Client: The target is a bacterial DUF86 domain-containing protein: MKVDRDRVLAYITEIRASIDTLRNYAKLDRQAFLSSPITIRDTRYCFIIACQAAIDLCYHLNARLTKKAPTDYSNCFELLGESAHFNKEILKKMALMARLRNLLVHHYIKVDNERVYEKLKEIDCFEDFIKELETIIEN

The starting minibinder is: MIEKLIKGVKNPEERKLGYRFLREYEEVFEKAIKDKKEKNKKFRERLRIISRRISSLANKSIFKLARIFMKLIEAVKEGKDIVEVFENA

Predicted starting complex, target first:
Amino acid sequence: MKVDRDRVLAYITEIRASIDTLRNYAKLDRQAFLSSPITIRDTRYCFIIACQAAIDLCYHLNARLTKKAPTDYSNCFELLGESAHFNKEILKKMALMARLRNLLVHHYIKVDNERVYEKLKEIDCFEDFIKELETIIEN
Amino acid sequence: MIEKLIKGVKNPEERKLGYRFLREYEEVFEKAIKDKKEKNKKFRERLRIISRRISSLANKSIFKLARIFMKLIEAVKEGKDIVEVFENA
């Protein structure tokens, strides 16, 4: 059996819910974002949740489709480009998001709020990844 | 089996992620065994040997453990000795 469709849909739902919130915050200009501690904290949280769900999804795909074991969280996405017909530019962006998740969880003091705001401009990769995945599992 | 491996991971957030990560590979391993219909007593004893020796993997990263699972999955599919593959991993 290849993928567990129910599990994949659950991860997709979680990613989409988190990026919907992030897209709303992305509409704020820089000064409005940086002056709102509540928005900053929720943005950081939503990034962590979206990245975590994407990483869990990537583990599922590698265990079942590529038959490879990643060496770290960002390598997980890189392996999909080698074995499972994903667009490599989308996977490169997702690997960078996996690195952001590690920084936000383990080195949160070193990730300043301005850097978090700039990452809001890069969240389209989540939906791009989901759409590529949906095409692959439909076939 | 995974609970024993994860006890060596000290950071609580990495324990949660590591559990979900290793479960994905363990599920594929269990399916490979079931698909091969390995029910004989000799094969089950070899699985017990791996289970008892899993504690020797303390301090290994979850990524190394996933690689071991992949080697075991291939060993089952190819009919190789899973204890030998485990010990050489």
């Amino acid at each position: 059996m290849k993928v567990d469709r129910d599990r994949v849909l659950a991860y997709i739902t979680e990613i989409r819910a988190s990026i919907d919130t992030l897209r709303n915050y992305a509409k704020l200009d820089r000064q409005a974002f940086l002056s709102s501690p509540i928005t900053i904290r929720d943005t950081r949280y939503c990034f962590i949740i979206a990245c975590q769900a994407a990483i869990d999804l990537c583990y599922h795909l590698n265990a079942r489709l590529t038959k490879k074991a990643p060496t770290d969280y960002s390598n997980c996405f890189e392996l999909l480009g080698e074995s499972a017909h994903f667009n490599k530019e989308i996977l490169k962006k997702m690997a960078l998001m996996a690195r952001l998740r590690n920084l936000l969880v383990h080195h949160y003091i070193k990730v300043d709020n301005e850097r978090v705001y700039e990452k809001l401009k890069e969240i389209d990769c989540f939906e791009d990844f989901i759409k590529e995945l949906e095409t692959i599992i439909e076939n | 089996m995974i609970e024993k491996l994860i006890k060596g991971v000290k950071n609580p957030e990495e324990r949660k992620l590591g559990y979900r990560f290793l479960r994905e590979y363990e599920e594929v391993f269990e399916k490979a065994i079931k698909d091969k219909k390995e029910k004989n007593k000799k094969f089950r004893e070899r699985l017990r040997i791996i289970s008892r020796r899993i504690s020797s993997l303390a301090n290994k990263s979850i990524f190394k453990l996933a690689r071991i699972f992949m080697k075991l999955i291939e060993a089952v599919k190819e009919g190789k000795d899973i204890v030998e593959v485990f010990e050489n991993a």

Consultant: All structures and binding changes here are computed predictions, not laboratory measurements.

Client: The first step is p.Lys31Glu + p.Lys77Glu. Binder Lys31, in helix 2, rests against target Met1, and binder Lys77, in helix 4, lies near target Lys67. Is this likely to strengthen binding?

Consultant: Yes, a gain is predicted, and the variant becomes the reference. Glu31 forms a salt bridge with target Arg64, while Glu77 only grazes target Lys67. Adding an attraction and removing a repulsion could both help, but their effects cannot be separated.

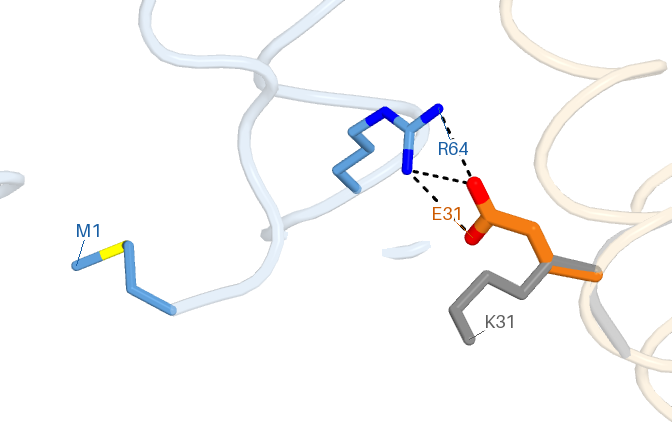
Binder p.Lys31Glu is shown with target Met1 and Arg64, the old side chain gray, the new one orange and target residues blue. The close-ups each come from a single predicted structure, whose polar contacts are dashed; the discussion ignores those that don't recur across predictions.

Client: In binder helix 2, Arg20 pairs with target Asp56, while Tyr25 touches target Ala63, Lys68 and Ala69 and hydrogen-bonds to the Lys68 backbone. Could p.Arg20Gln + p.Tyr25His boost affinity?

Consultant: No, it is predicted to reduce binding greatly, so the reference stands. No reliable pose emerges. Losing the charge, the larger ring or both may be responsible.

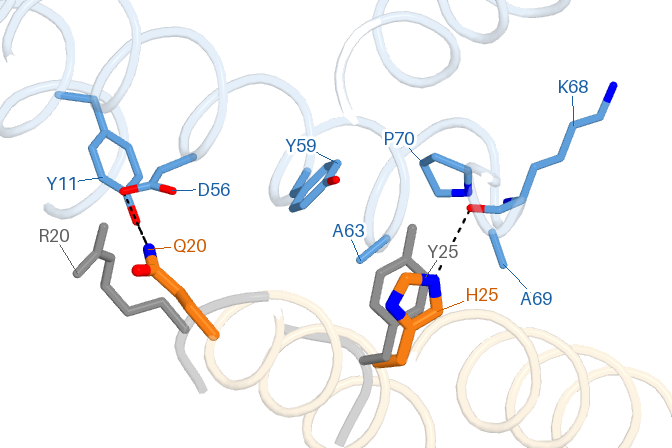
Binder p.Arg20Gln + p.Tyr25His is shown with target Asp56, Tyr59, Ala63 and Lys68.

Client: Binder Asn11, in a loop, brushes target His106. Would p.Asn11Ser be a step backward?

Consultant: No, the prediction is more like standing still, and it is not kept. Serine brushes the same histidine, suggesting that either small polar residue contributes little.

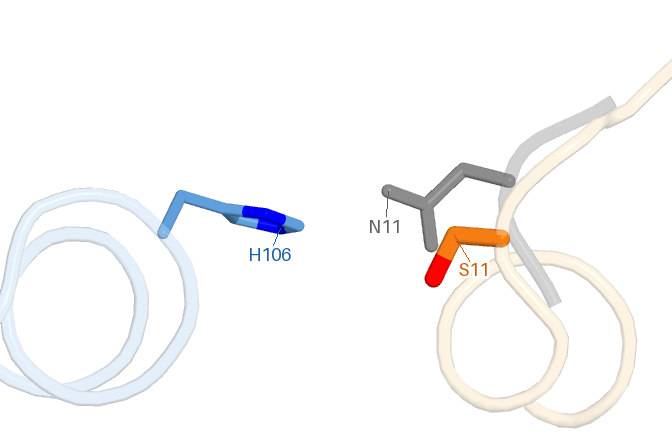
Binder p.Asn11Ser is shown with target His106.

Client: Binder Glu27, in helix 2, makes salt bridges with target Arg7 and Arg64. Should I expect p.Glu27Leu to boost binding?

Consultant: No, expect a decline, so glutamate stays. The new pose is uncertain, but leucine cannot balance either arginine's charge, which probably explains the loss.

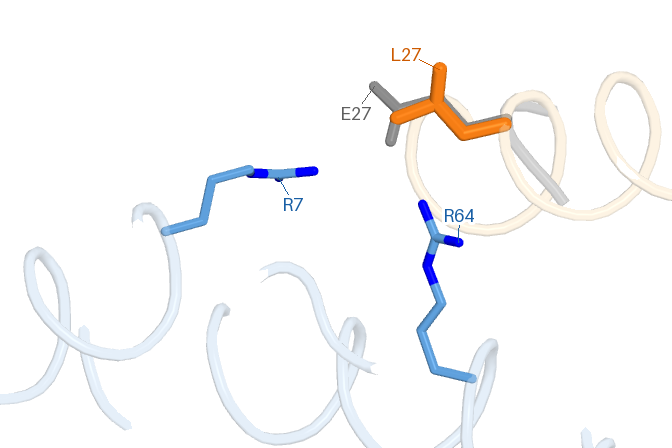
Binder p.Glu27Leu is shown with target Arg7 and Arg64.

Client: In binder helix 4, Phe63 lies against target Pro70, Thr71, Asp72 and Tyr73, and binder Met70 against target Lys67. With p.Phe63Leu + p.Met70Tyr, would binding get stronger?

Consultant: No, it is predicted to weaken sharply, and neither is kept. The binder cannot be placed with confidence. Leucine may cover too little surface, or tyrosine may crowd its neighbours.

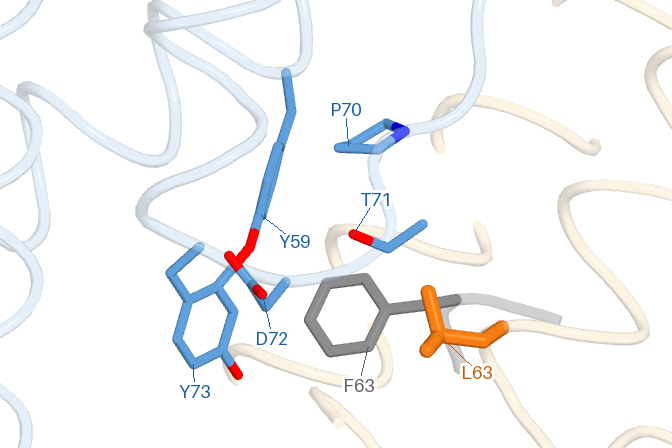
Binder p.Phe63Leu is laid onto the reference pose beside target Tyr59 and Pro70 through Tyr73.

Client: Binder Glu14, in helix 2, hydrogen-bonds to target Tyr73 and His106 and pairs with target Arg101. Binder Ala66, in helix 4, just reaches target Ala69. How does p.Glu14Arg + p.Ala66Val rank against the reference?

Consultant: They look equivalent in the prediction, so the reference stands. Arg14 has no steady partner, while Val66 settles against target Ala69. Elsewhere, binder Leu17 loses target Ile55 and Tyr73, binder Phe21 trades target Pro70 for Asp56 and Tyr73, and binder Met70 gains target Lys68. Gains and losses may cancel.

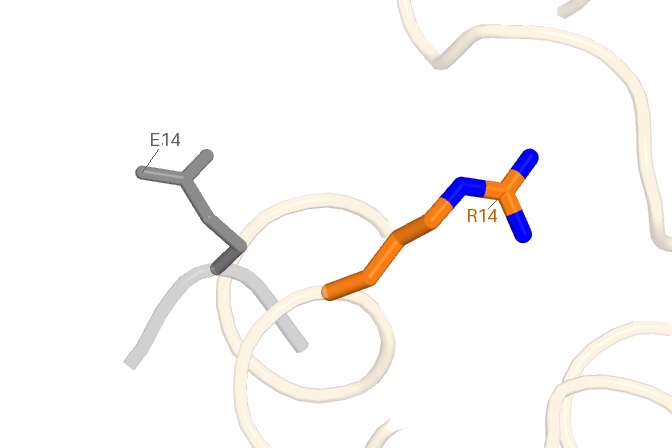
Binder p.Glu14Arg is shown with the old binder laid onto the new pose and no target residue close enough to draw.

Client: Binder Tyr25 meets target Ala63, Ala69 and Lys68, including that backbone hydrogen bond. Is p.Tyr25Gln likely to strengthen binding?

Consultant: No, it is expected to weaken it greatly, and tyrosine stays. There is no dependable pose. Glutamine can still donate a hydrogen bond, so the missing aromatic surface is a plausible cause.

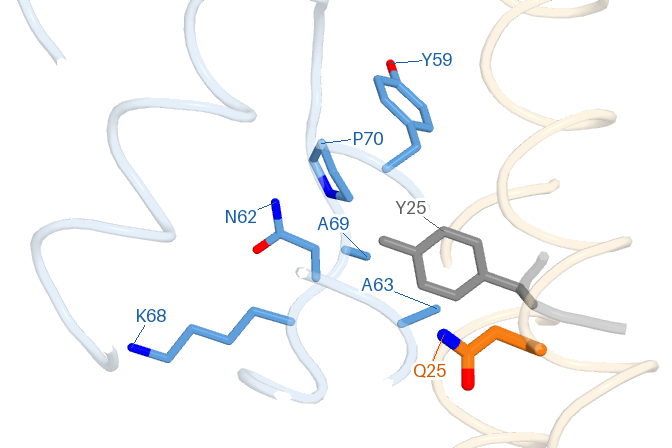
Binder p.Tyr25Gln is shown with target Tyr59, Ala63, Lys68 and Ala69.

Client: Could p.Tyr25Phe, starting from those same contacts, boost affinity?

Consultant: No, it lowers predicted binding and is dropped, though the loss is milder than with glutamine. The pose is again uncertain. Phenylalanine lacks only the hydroxyl, suggesting that both the ring and its bond to the target backbone matter.

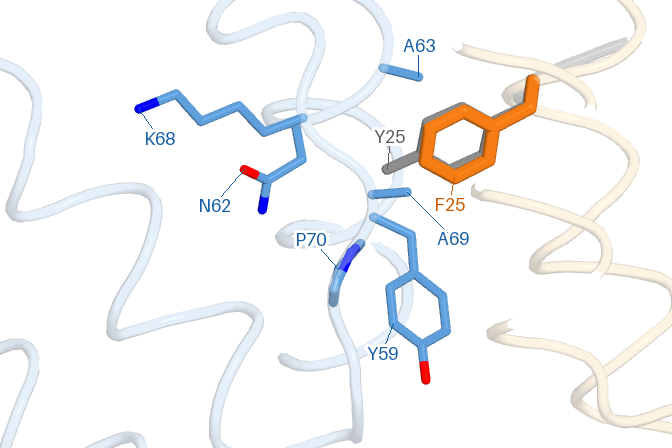
Binder p.Tyr25Phe is shown with target Tyr59, Ala63, Lys68 and Ala69.

Client: Binder Phe21, in helix 2, sits against target Tyr59 and Pro70. Would p.Phe21Met be a step backward?

Consultant: No, it is a predicted step forward and the new reference. Met21 keeps only target Tyr59, while binder Glu77 gains a salt bridge with target Lys67. A flexible hydrophobic side chain may let the helices settle better.

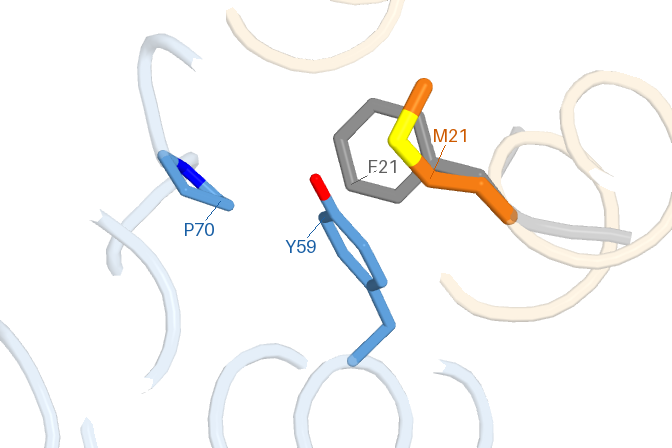
Binder p.Phe21Met is shown with target Tyr59 and Pro70.

Client: Back in the binder loop, Asn11 skims target His106. Should I expect p.Asn11Pro to boost binding?

Consultant: No, expect no change, so asparagine stays. Pro11 has no stable contact, and binder Tyr25 picks up target Pro70. As with serine, this peripheral position seems tolerant.

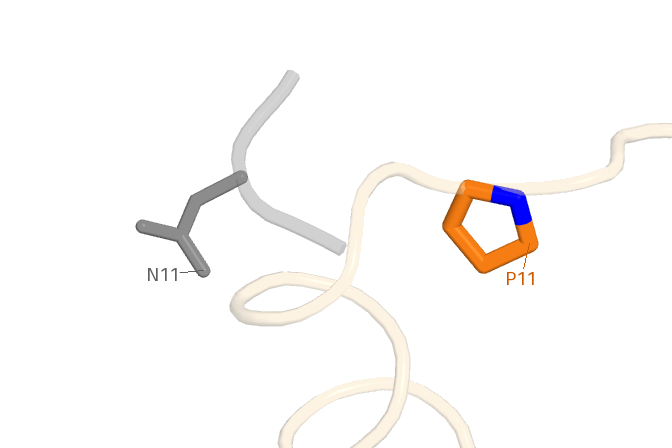
Binder p.Asn11Pro is shown with the old binder laid onto the new pose and no target residue close enough to draw.

Client: Binder Glu13, in helix 2, lightly touches target Gln52 and Arg101. If the binder carried p.Glu13Asp, would binding get stronger?

Consultant: No, predicted binding stays about the same, and it is not adopted. Asp13 does form a salt bridge with target Arg101 and a hydrogen bond with target His106, so the contacts do not explain the flat result.

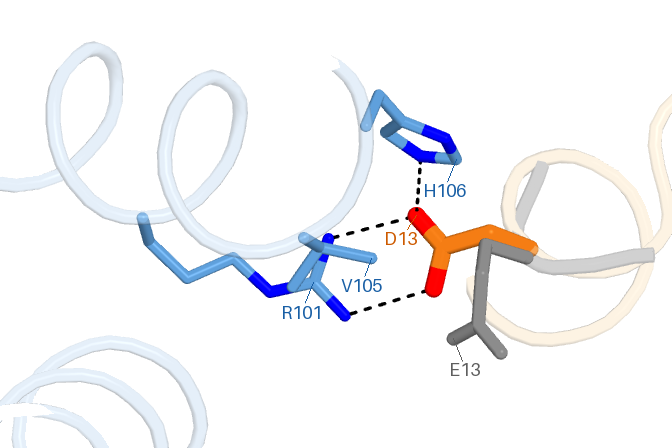
Binder p.Glu13Asp is shown with target Arg101, Val105 and His106, the old binder laid onto the new pose.

Client: Binder Glu24, in helix 2, pairs with target Arg7, hydrogen-bonds to target Tyr11 and His60, and touches target Tyr59. Which binds more strongly, p.Glu24Ala or the reference?

Consultant: Neither; they are predicted to be equivalent, and the reference stands. Ala24 retains only the Tyr59 contact. Perhaps glutamate's polar bonds barely repay the cost of removing it from water.

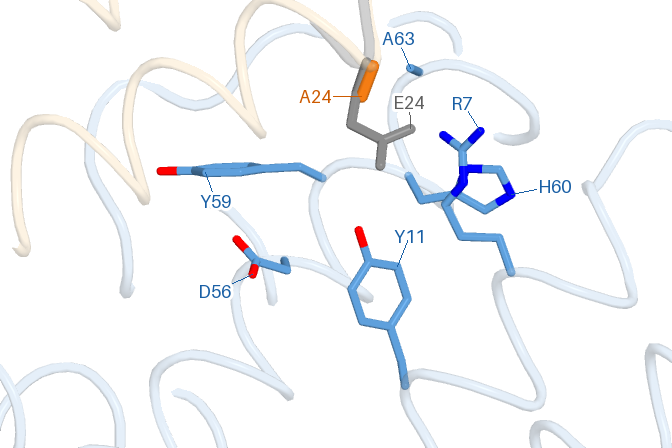
Binder p.Glu24Ala is shown with target Arg7, Tyr11, Tyr59 and His60.

Client: Binder Phe63 covers the target stretch from Pro70 to Tyr73. Is p.Phe63Met likely to strengthen binding?

Consultant: No, it is predicted to weaken it severely, so phenylalanine stays. Met63 exchanges target Pro70 for Tyr59 and keeps the rest, while binder Glu24 loses target Tyr59. This surface seems to need a broad, rigid ring, which would also fit the earlier pair containing leucine.

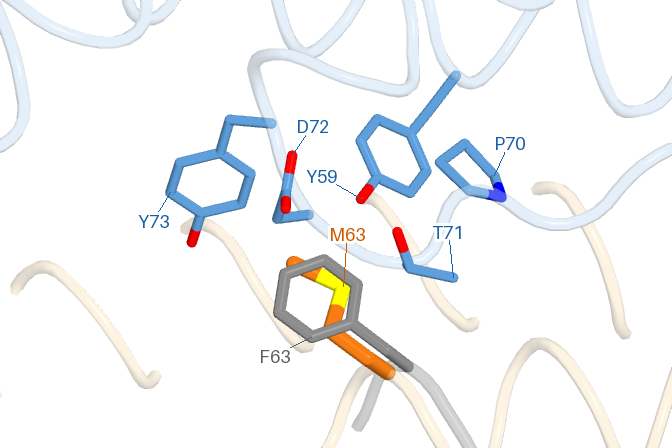
Binder p.Phe63Met is shown with target Tyr59 and Pro70 through Tyr73.

Client: Binder Arg20 holds a salt bridge with target Asp56. Could p.Arg20Glu boost affinity?

Consultant: No, predicted binding falls steeply, and the substitution is discarded. No trustworthy pose emerges, but placing one acid opposite another would be expected to turn attraction into repulsion.

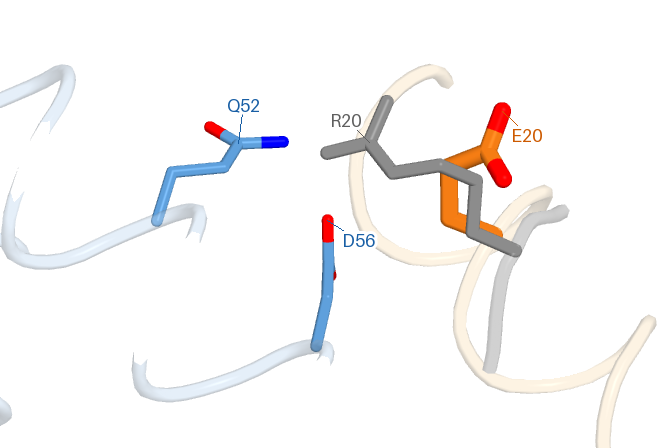
Binder p.Arg20Glu is shown with target Gln52 and Asp56.

Client: Binder Leu17, in helix 2, nestles against target Ile55 and Tyr73. Would p.Leu17Ile be a setback?

Consultant: No, predicted binding stands still, and leucine stays. Ile17 touches only target Tyr73, so a similar hydrophobic residue apparently suffices without reaching target Ile55.

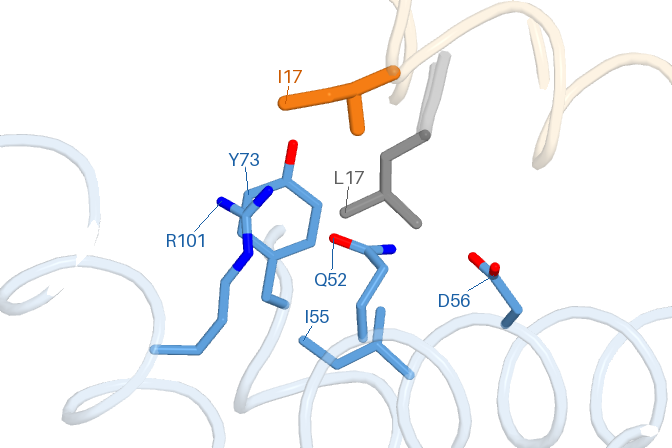
Binder p.Leu17Ile is shown with target Ile55, Asp56 and Tyr73.

Client: Binder Leu65, in helix 4, has no lasting contact with the target. Should I expect p.Leu65Ile to boost binding?

Consultant: Yes, a boost is expected, and this becomes the reference. Ile65 has no steady target partner either, so contacts do not explain the gain. Altered packing within the binder is one possibility.

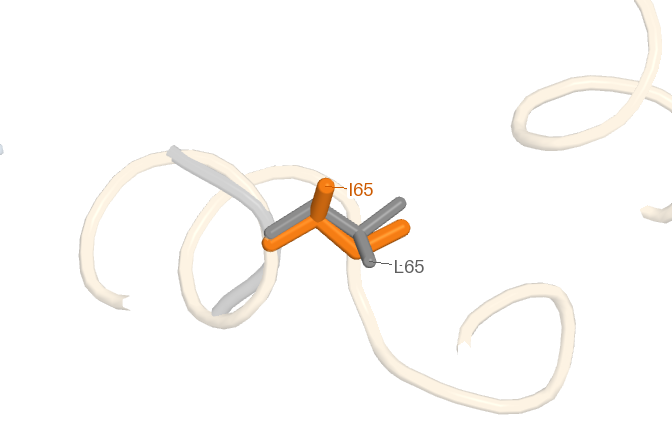
Binder p.Leu65Ile is shown with no target residue close enough to draw.

Client: Binder Ala66 only grazes target Ala69. With p.Ala66Val alone, would binding get stronger?

Consultant: Yes, it is predicted to get stronger, giving a new reference. Val66 and binder Arg67 now press against target Ala69, which binder Tyr25 releases. Binder Met21 gains target Tyr73, and binder Arg23 hydrogen-bonds to target Tyr11. Valine probably fills a small gap. Its benefit may have been masked earlier by p.Glu14Arg, though the reference has since changed.

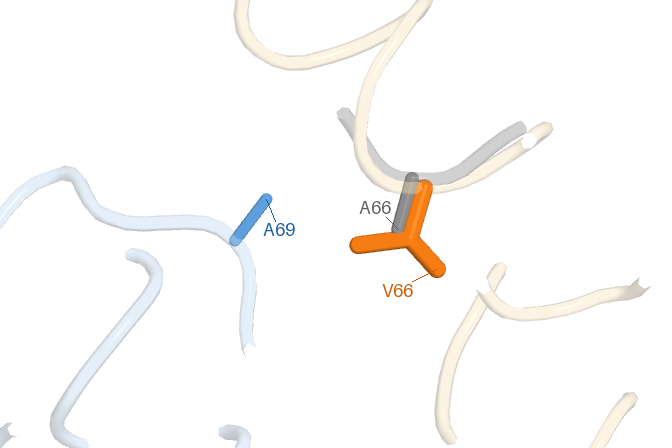
Binder p.Ala66Val is shown with target Ala69.

Client: Binder Arg20 pairs with target Asp56, and binder Glu24 bonds with target Arg7 and His60. How does p.Arg20Lys + p.Glu24Ile rank against the reference?

Consultant: The reference is predicted to bind far more strongly, and stays. Lys20 preserves the salt bridge, but Ile24 merely touches target His60. Binder Arg23 loses its bond to target Tyr11, and binder Tyr25 loses packing against target Tyr59 and Lys68. Since alanine is tolerated at binder position 24, losing that charge seems insufficient as a cause. Isoleucine's branched bulk or lysine's different geometry could be responsible.

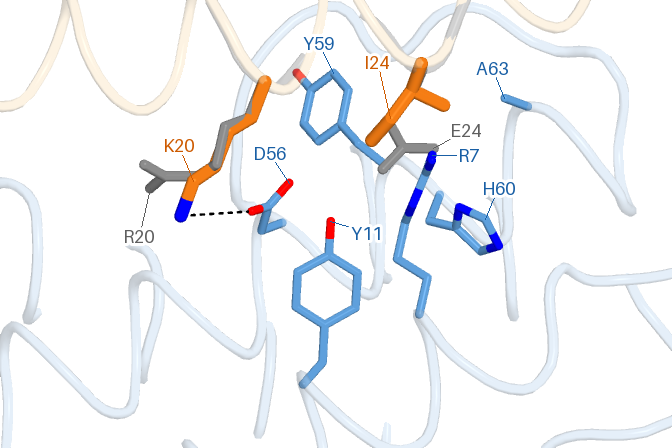
Binder p.Arg20Lys + p.Glu24Ile is shown with target Arg7, Tyr11, Asp56 and His60.

Client: Which design is best overall?

Consultant: The one carrying p.Phe21Met + p.Lys31Glu + p.Leu65Ile + p.Ala66Val + p.Lys77Glu. It has a confidently modelled interface and is predicted to bind far better than the start: MIEKLIKGVKNPEERKLGYRMLREYEEVFEEAIKDKKEKNKKFRERLRIISRRISSLANKSIFKIVRIFMKLIEAVEEGKDIVEVFENA

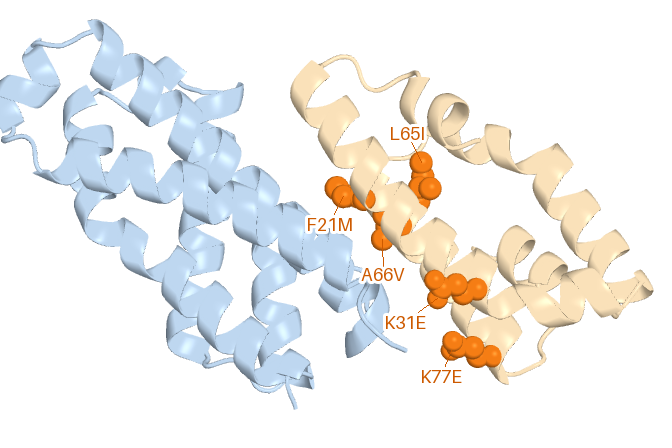
The final complex is shown with the target pale blue, the binder pale orange and side chains that differ from the start as orange spheres.

Client: What does this target want from a binder?

Consultant: The predictions favor an interface carried by binder helices 2 and 4, with three anchors: Arg20 facing target Asp56, Tyr25 offering both ring and hydroxyl around target Lys68, and Phe63 lying along target Thr71 to Tyr73.

They also favor acids opposite the target's basic residues: Glu27 for target Arg7 and Arg64, and Glu31 and Glu77, assessed only together, for target Arg64 and Lys67. Modest hydrophobic adjustments appear helpful, namely flexible Met21 against target Tyr59, Val66 against target Ala69 and, for unclear reasons, Ile65. Binder positions 11, 13 and 17 tolerate the substitutions tried, and position 24 accepts alanine.

On these predictions, avoid reversing the charge at binder position 20, removing it at 27, giving up the aromatic ring at 25 or 63, dropping the Tyr25 hydroxyl, or combining lysine at 20 with isoleucine at 24.